# Tuning a minibinder against 6-carboxy-5,6,7,8-tetrahydropterin synthase

The target is 6-carboxy-5,6,7,8-tetrahydropterin synthase from Flammeovirgaceae.

Target sequence: MKIFKSYTFEAAHFLPHMPEGHPCRRIHGHSWKMELHFDGELVMPYEWLIDFHEIDTAVDPIYKILDHNFLNEVEGLENPTSEVISIWVWNKVKAKLPALYKVVIFETPEAGSEYLGE

Starting binder: NHYLRRQKRSKRIMARVLRAQLQKLQRRAKEQDLSNKALDLIEEFKNQFEDAKELFRKVENSDDDDEMDRLVDKVNEAFLAMAKTHRQIIAEL

This is the structural model for those sequences.
Amino acid sequence: MKIFKSYTFEAAHFLPHMPEGHPCRRIHGHSWKMELHFDGELVMPYEWLIDFHEIDTAVDPIYKILDHNFLNEVEGLENPTSEVISIWVWNKVKAKLPALYKVVIFETPEAGSEYLGE
Amino acid sequence: NHYLRRQKRSKRIMARVLRAQLQKLQRRAKEQDLSNKALDLIEEFKNQFEDAKELFRKVENSDDDDEMDRLVDKVNEAFLAMAKTHRQIIAEL
């Protein structure tokens, strides 16, 4: 069985390794979306994979770090591409929620990154 | 104009991020005994944010690509100064 939860947050970032004049070298803000995907078996007698509240509890500390923040000031996010953010989220959550198999980060509604723990 | 719309949205989000950071620092200053240096830096950050509000207003009201480019450069300069002040505050905490 597969389930997911999504979270939206607002944050500013820039990409420090871009050439001068590149638009991404300038500070800018996005509404980001983060999806956490889980794979596992139904737990009897409730017939759920995971309590969604347990997912929220594990995510809350990292959500508070990301939301309304300047991502480049977060340890491990000094180069905050959607790819780097997806890996950072995985590393913070996987040990707490072992059924996690994929993190998706949308920088915009049209573009994002998927990380599967490879 | 797609460019203008994207810049306005981006700068609204930036303004909300900066306001949230200022509110967090002000709350900490009320709840804890911070050094005089930390309190002075928080006041500087507040003044920088108040000055930046006029830039954010101008971004919101701009209808010209060349004006927007100049405003975005000024917003970027203001943010870099605020980010430096913010790092100095964190170092005092």

All structures and changes in binding described here are computed predictions, not laboratory measurements.

## Round 1: M14H

M14H, in the binder's first helix, is predicted to weaken binding greatly. The methionine rests against the target's I27 and H28. With histidine there, no reliable bound pose emerges, so the new contacts are unknown. A rigid, polar ring may be a poor substitute for a flexible, greasy chain. The starting design stays.

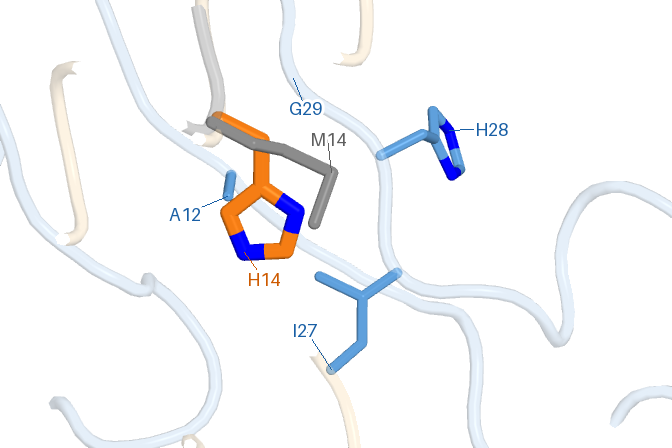
M14H near the target's A12, I27, H28 and G29, with the old side chain in gray, the new one in orange and target residues in blue. The close-ups each come from a single predicted structure, whose polar contacts are dashed; the text follows the consensus of the predictions, so the two can differ.

## Round 2: D73S

Swapping in D73S on the third helix leaves predicted affinity about the same. The aspartate forms a salt bridge with the target's R26, while serine makes no lasting contact. That charge pair seems to contribute little, perhaps because water competes for both partners. The swap is not kept.

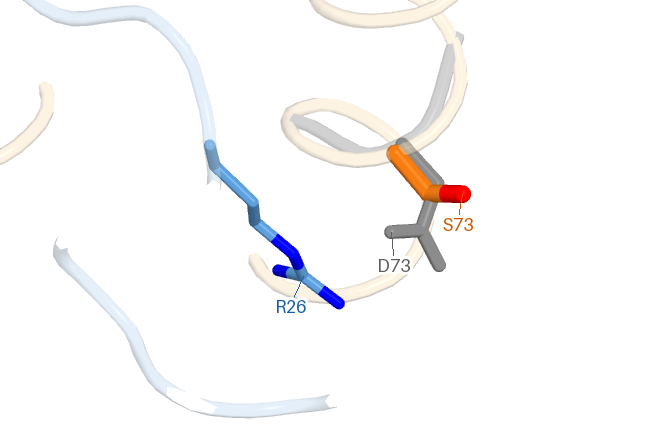
D73S beside the target's R26.

## Round 3: H86R

H86R, late in the third helix, is predicted to strengthen binding. The histidine hydrogen-bonds to the target's E73, yet the arginine has no steady partner on the target. The new contacts lie elsewhere: the binder's F79, L80 and A83 settle against the target's A12, I27 and F70, respectively. The benefit may therefore come indirectly, through better seating of the helix. This becomes the best design so far.

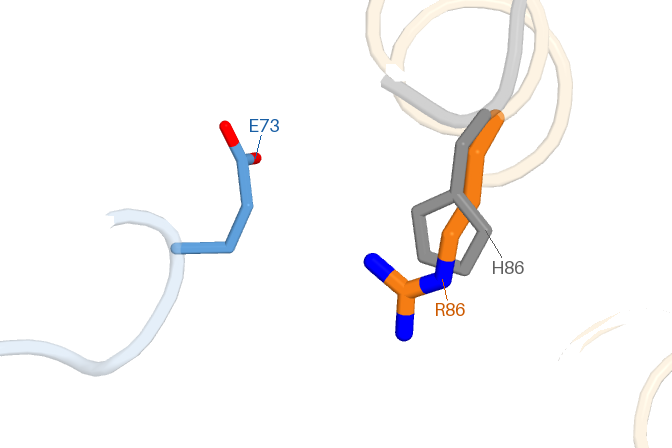
H86R and the target's E73.

## Round 4: A20K

With A20K in the first helix, predicted affinity decreases. Lysine lies against the target's H68, just as alanine does. The binder's M14 reaches the target's A12 and its R86 pairs with the target's E73, but the binder's N76 loses its hydrogen bond to the target's I27 backbone, and F79 comes away from A12 and I27. The longer side chain may shift the whole binder. Alanine stays.

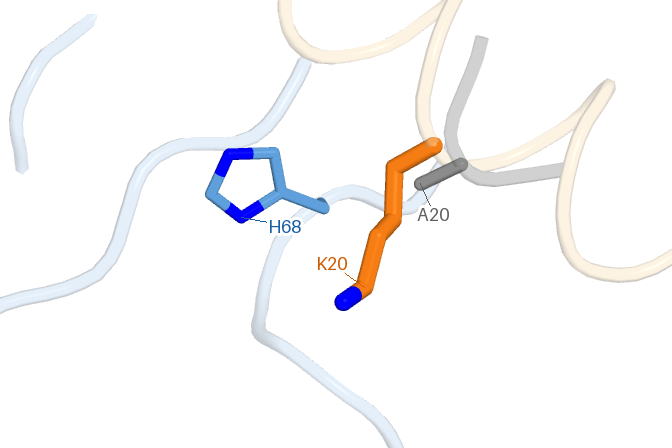
A20K next to the target's H68.

## Round 5: R9H

R9H is predicted to impair binding. The first-helix arginine hydrogen-bonds to S31 on a target strand, whereas histidine only grazes it, probably for lack of reach. A salt bridge appears between the binder's R86 and the target's E73, but the design still falls behind and the swap is dropped.

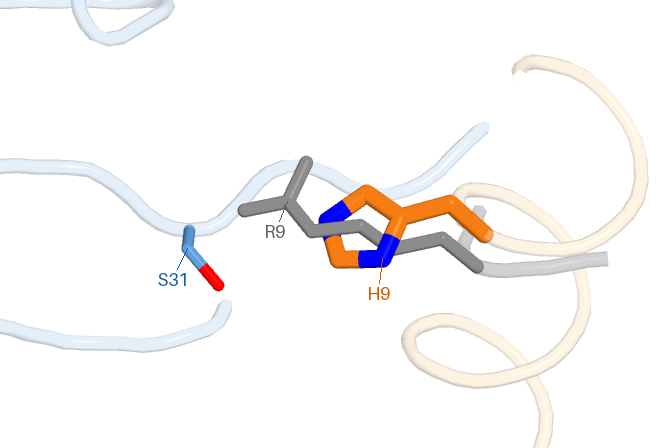
R9H with the target's S31.

## Round 6: V72I

The V72I variant is predicted to bind more weakly. In the best design so far, this third-helix valine just brushes the target's R26, and isoleucine makes no steady contact. The binder's I13 and M14 gain packing, but its N76 and F79 let go of the target's I27, and F79 also leaves A12. The extra bulk seems to favor the first helix at the expense of the third. Valine is retained.

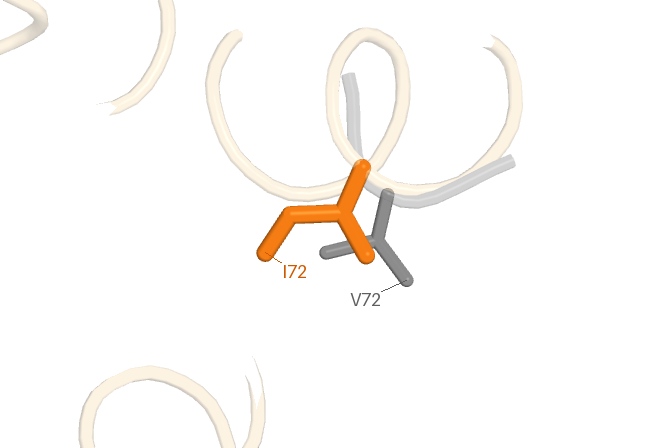
V72I, with the old binder overlaid on the new pose and no target residue near enough to draw.

## Round 7: S10N

S10N, in the first helix, is predicted to diminish binding. Serine hydrogen-bonds to the backbone of the target's G29. Asparagine leans on the target's H28, and the link to G29 runs backbone to backbone. The binder's I13 gains the target's S31, but F79 loses the target's A12 and L80 loses I27. A small polar side chain probably fits this close approach better, and serine stays.

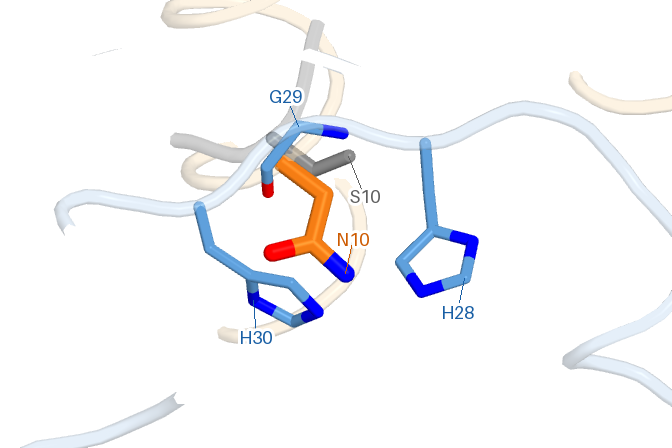
S10N alongside the target's H28, G29 and H30.

## Round 8: N76D

Predicted affinity increases with N76D in the third helix. Asparagine touches the target's R26 and hydrogen-bonds to its I27 backbone, while aspartate simply packs against I27. The binder's K11 now bonds to that backbone, and its V72 and L80 pack against the target's R26 and F70, though its Q21 loses a bond to the H68 backbone.

A negative charge may suit the surroundings of the target's R25 and R26, although no new salt bridge appears. The best design so far now carries H86R and N76D.

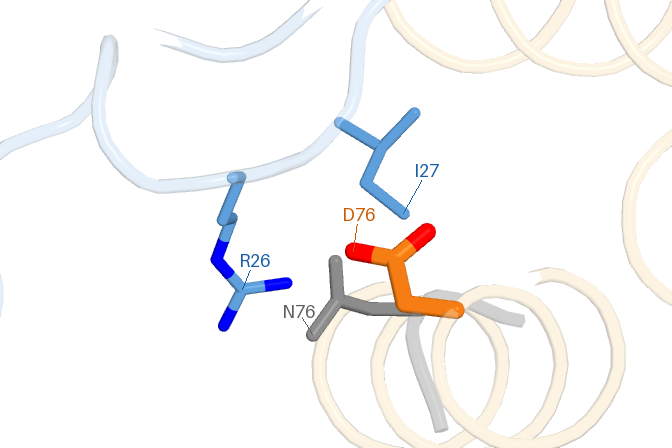
N76D by the target's R26 and I27.

## Round 9: R87H

R87H is predicted to weaken binding sharply. Near the end of the third helix, the arginine lies against the target's E73 and forms a salt bridge with it. Histidine, shorter and mostly uncharged, hardly reaches the glutamate. The binder's neighboring R86 takes over the pairing but apparently cannot compensate, so R87 stays.

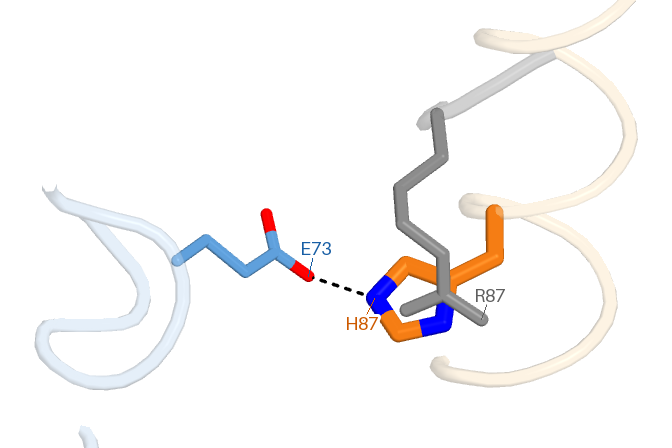
R87H opposite the target's E73.

## Round 10: I13Q

I13Q is predicted to impair binding severely. This first-helix isoleucine covers the target's E10, G29 and H30. Glutamine keeps the last two and adds hydrogen bonds to the target's H30 backbone and S31. However, the packing on E10 disappears, as does the salt bridge from the binder's R16 to E10. The new bonds seem a poor trade for these, and the swap is discarded.

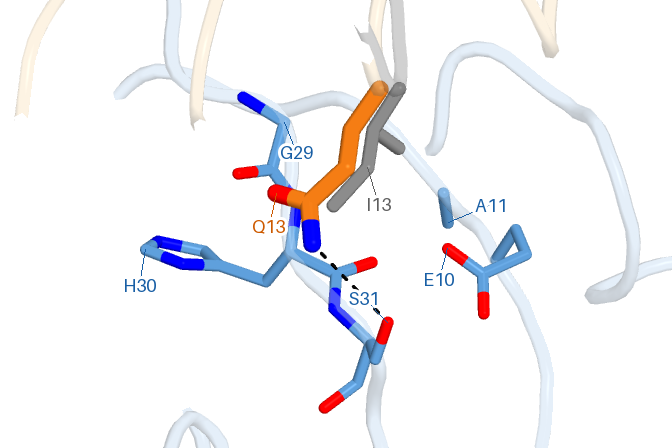
I13Q among the target's E10, A11, G29, H30 and S31.

## Round 11: A83G

Predicted affinity decreases steeply with A83G. Alanine's methyl group sits against the target's F70, while glycine only skims E73. The binder's D76, F79 and L80 lose contact with the target's I27, A12 and F70, respectively, though R86 pairs with E73. Glycine removes a nonpolar contact and also tends to destabilize helices, and either effect could loosen the third helix. Alanine stays.

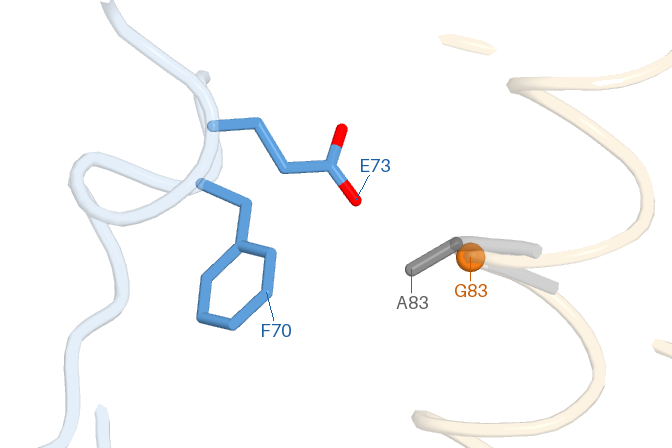
A83G near the target's F70 and E73.

## Round 12: F79L

With F79L, the design is predicted to bind far more weakly. From the third helix, phenylalanine spans the target's A12, I27 and F70, but leucine reaches only I27. The binder's D76 shifts from the target's I27 to R26, K11 loses its bond to the I27 backbone, and L80 leaves F70. Being hydrophobic seems insufficient here, as the patch appears to need the ring's breadth. The swap is dropped.

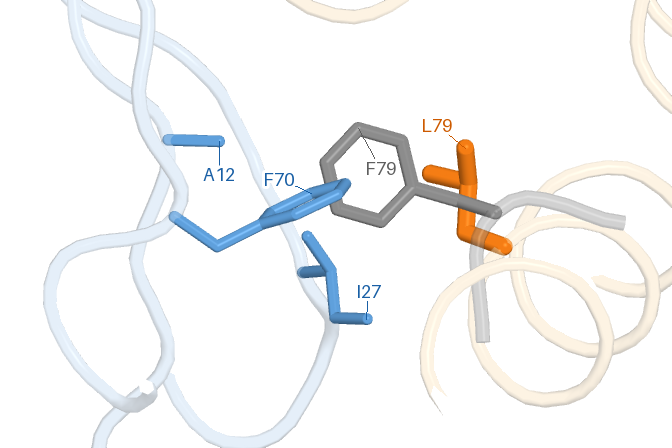
F79L facing the target's A12, I27 and F70.

## Round 13: R16E

R16E is predicted to diminish binding markedly. The first-helix arginine forms a salt bridge with the target's E10. Glutamate, which E10 should repel, makes only glancing contact with the target's H68. The binder's L18 and Q21 gain contacts around the target's H68 and F70, while F79 loses A12 and L80 loses F70. The charge reversal probably nudges the binder out of place, and R16 stays.

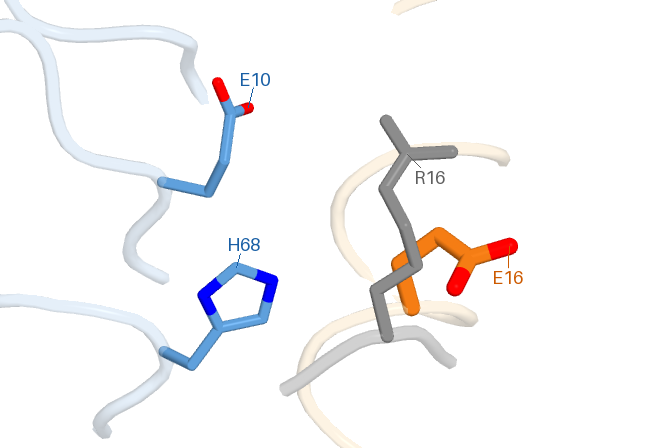
R16E with the target's E10 and H68.

## Round 14: R87M

R87M is predicted to weaken binding substantially. Methionine is long but uncharged, and it scarcely touches the target's E73, arginine's salt-bridge partner. The binder's R86 again steps in and I13 gains packing, but K11, V72 and D76 lose contacts with the target's R26 and I27. Together with R87H, this suggests that the position needs both reach and positive charge. Arginine is kept.

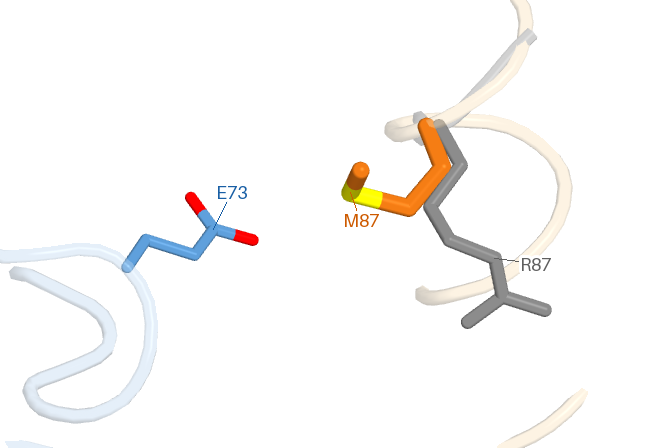
R87M and the target's E73, with the old binder superimposed on the new pose.

## Round 15: I13R

The I13R variant is predicted to bind more weakly. Like isoleucine, arginine packs against the target's G29 and H30. It also forms a salt bridge with the target's E10, but the binder's R16 loses its own, so one charge pair merely replaces another. As with glutamine, a polar side chain here seems to disrupt the pairing next door. Isoleucine stays.

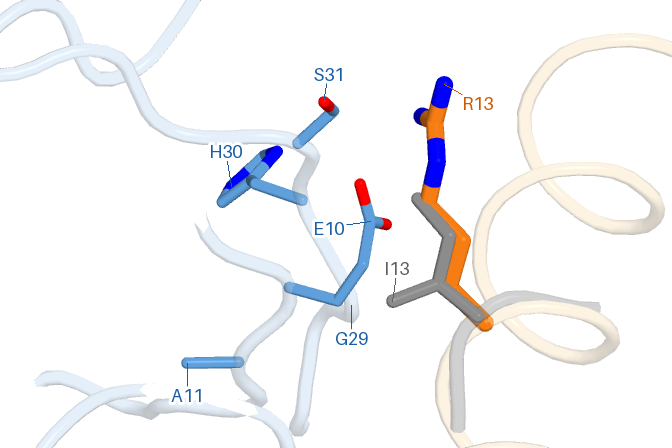
I13R amid the target's E10, A11, G29, H30 and S31.

## Round 16: L80R

L80R, in the third helix, is predicted to boost binding. Leucine touches the target's I27 and F70. Arginine keeps I27, trades F70 for F14 and hydrogen-bonds to the target's R25 backbone. The binder's D76 moves its packing from the target's I27 to R26, and K11 loses its bond to the I27 backbone.

Arginine probably suits this spot because its long stem can cover nonpolar surface while its tip reaches a backbone carbonyl. L80R joins H86R and N76D in the best design so far.

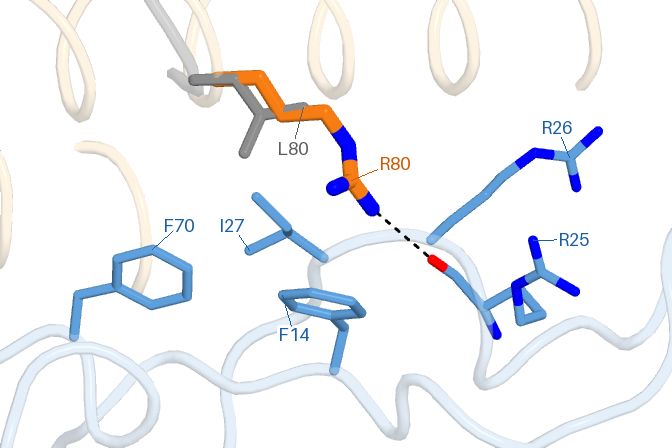
L80R surrounded by the target's F14, R25, R26, I27 and F70.

## Round 17: V72I

On this updated background, V72I is predicted to impair binding heavily. Valine now packs against the target's R26, and isoleucine holds no stable contact. The binder's M14 and L18 gain packing, but D76 loses both the target's R26 and a hydrogen bond to the I27 backbone, and F79 leaves A12. As in round 6, slightly more bulk seems to unseat the third helix. Valine stays.

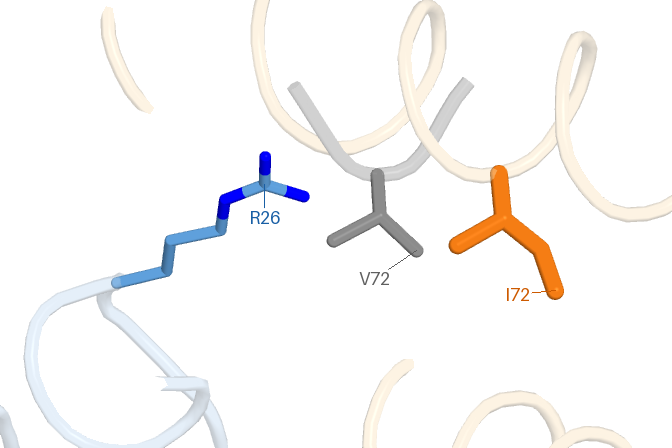
V72I beside the target's R26.

## Round 18: D40A

D40A leaves predicted binding essentially unchanged. The position is in the binder's second helix, where neither aspartate nor alanine makes steady contact with the target, so little effect would be expected. The swap is not carried forward.

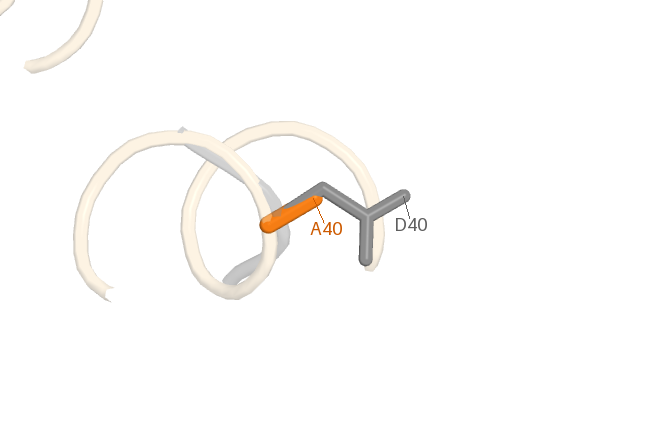
D40A, with no target residue close enough to show.

## What the target wants

The best design overall is the one from round 16, carrying N76D, L80R and H86R. It is predicted to bind much more tightly than the starting design, and its interface is modelled with confidence.

Final binder: NHYLRRQKRSKRIMARVLRAQLQKLQRRAKEQDLSNKALDLIEEFKNQFEDAKELFRKVENSDDDDEMDRLVDKVDEAFRAMAKTRRQIIAEL

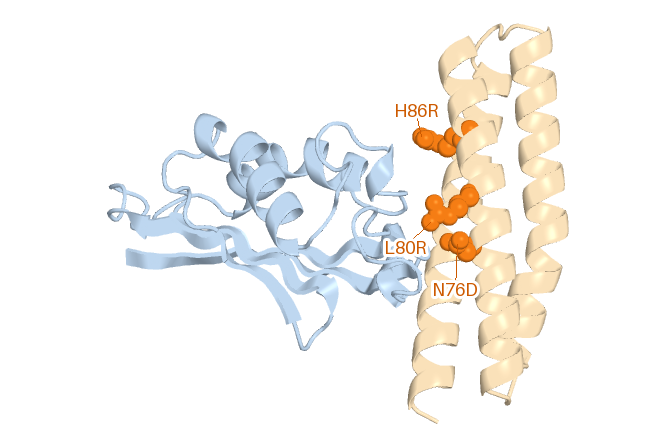
The whole final complex, with the target in pale blue, the binder in pale orange and the side chains that differ from the start as orange spheres.

On the binder's first helix, the predictions favor a small polar S10 at the target's G29 backbone, a nonpolar I13 over E10 and G29 to S31, and a flexible, greasy M14 against I27 and H28. The binder's R16 should stay positive for the target's E10, and A20 small beside H68. Arginine is preferred to histidine at binder position 9, although R9 has no steady contact in the final model.

On the third helix, they favor a broad aromatic F79 across the target's A12, I27 and F70, with A83's methyl group also on F70. The target's R25 to I27 stretch suits the binder's compact V72, acidic D76 and long R80. The target's E73 calls for arginine at binder position 87. Arginine at 86 seems to help indirectly, since its own salt bridge to E73 appears only in variants predicted to bind more weakly. Binder positions 40 and 73 tolerate the swaps tried.

The predictions argue against extra bulk at binder positions 10, 20 and 72, polar replacements at 13 and 14, trimming 79 or 83, and giving up the positive charge at 16 or 87. A new hydrogen bond or salt bridge is no guarantee of a gain, especially when it displaces an existing one or pulls the third helix from the target's A12, I27 and F70.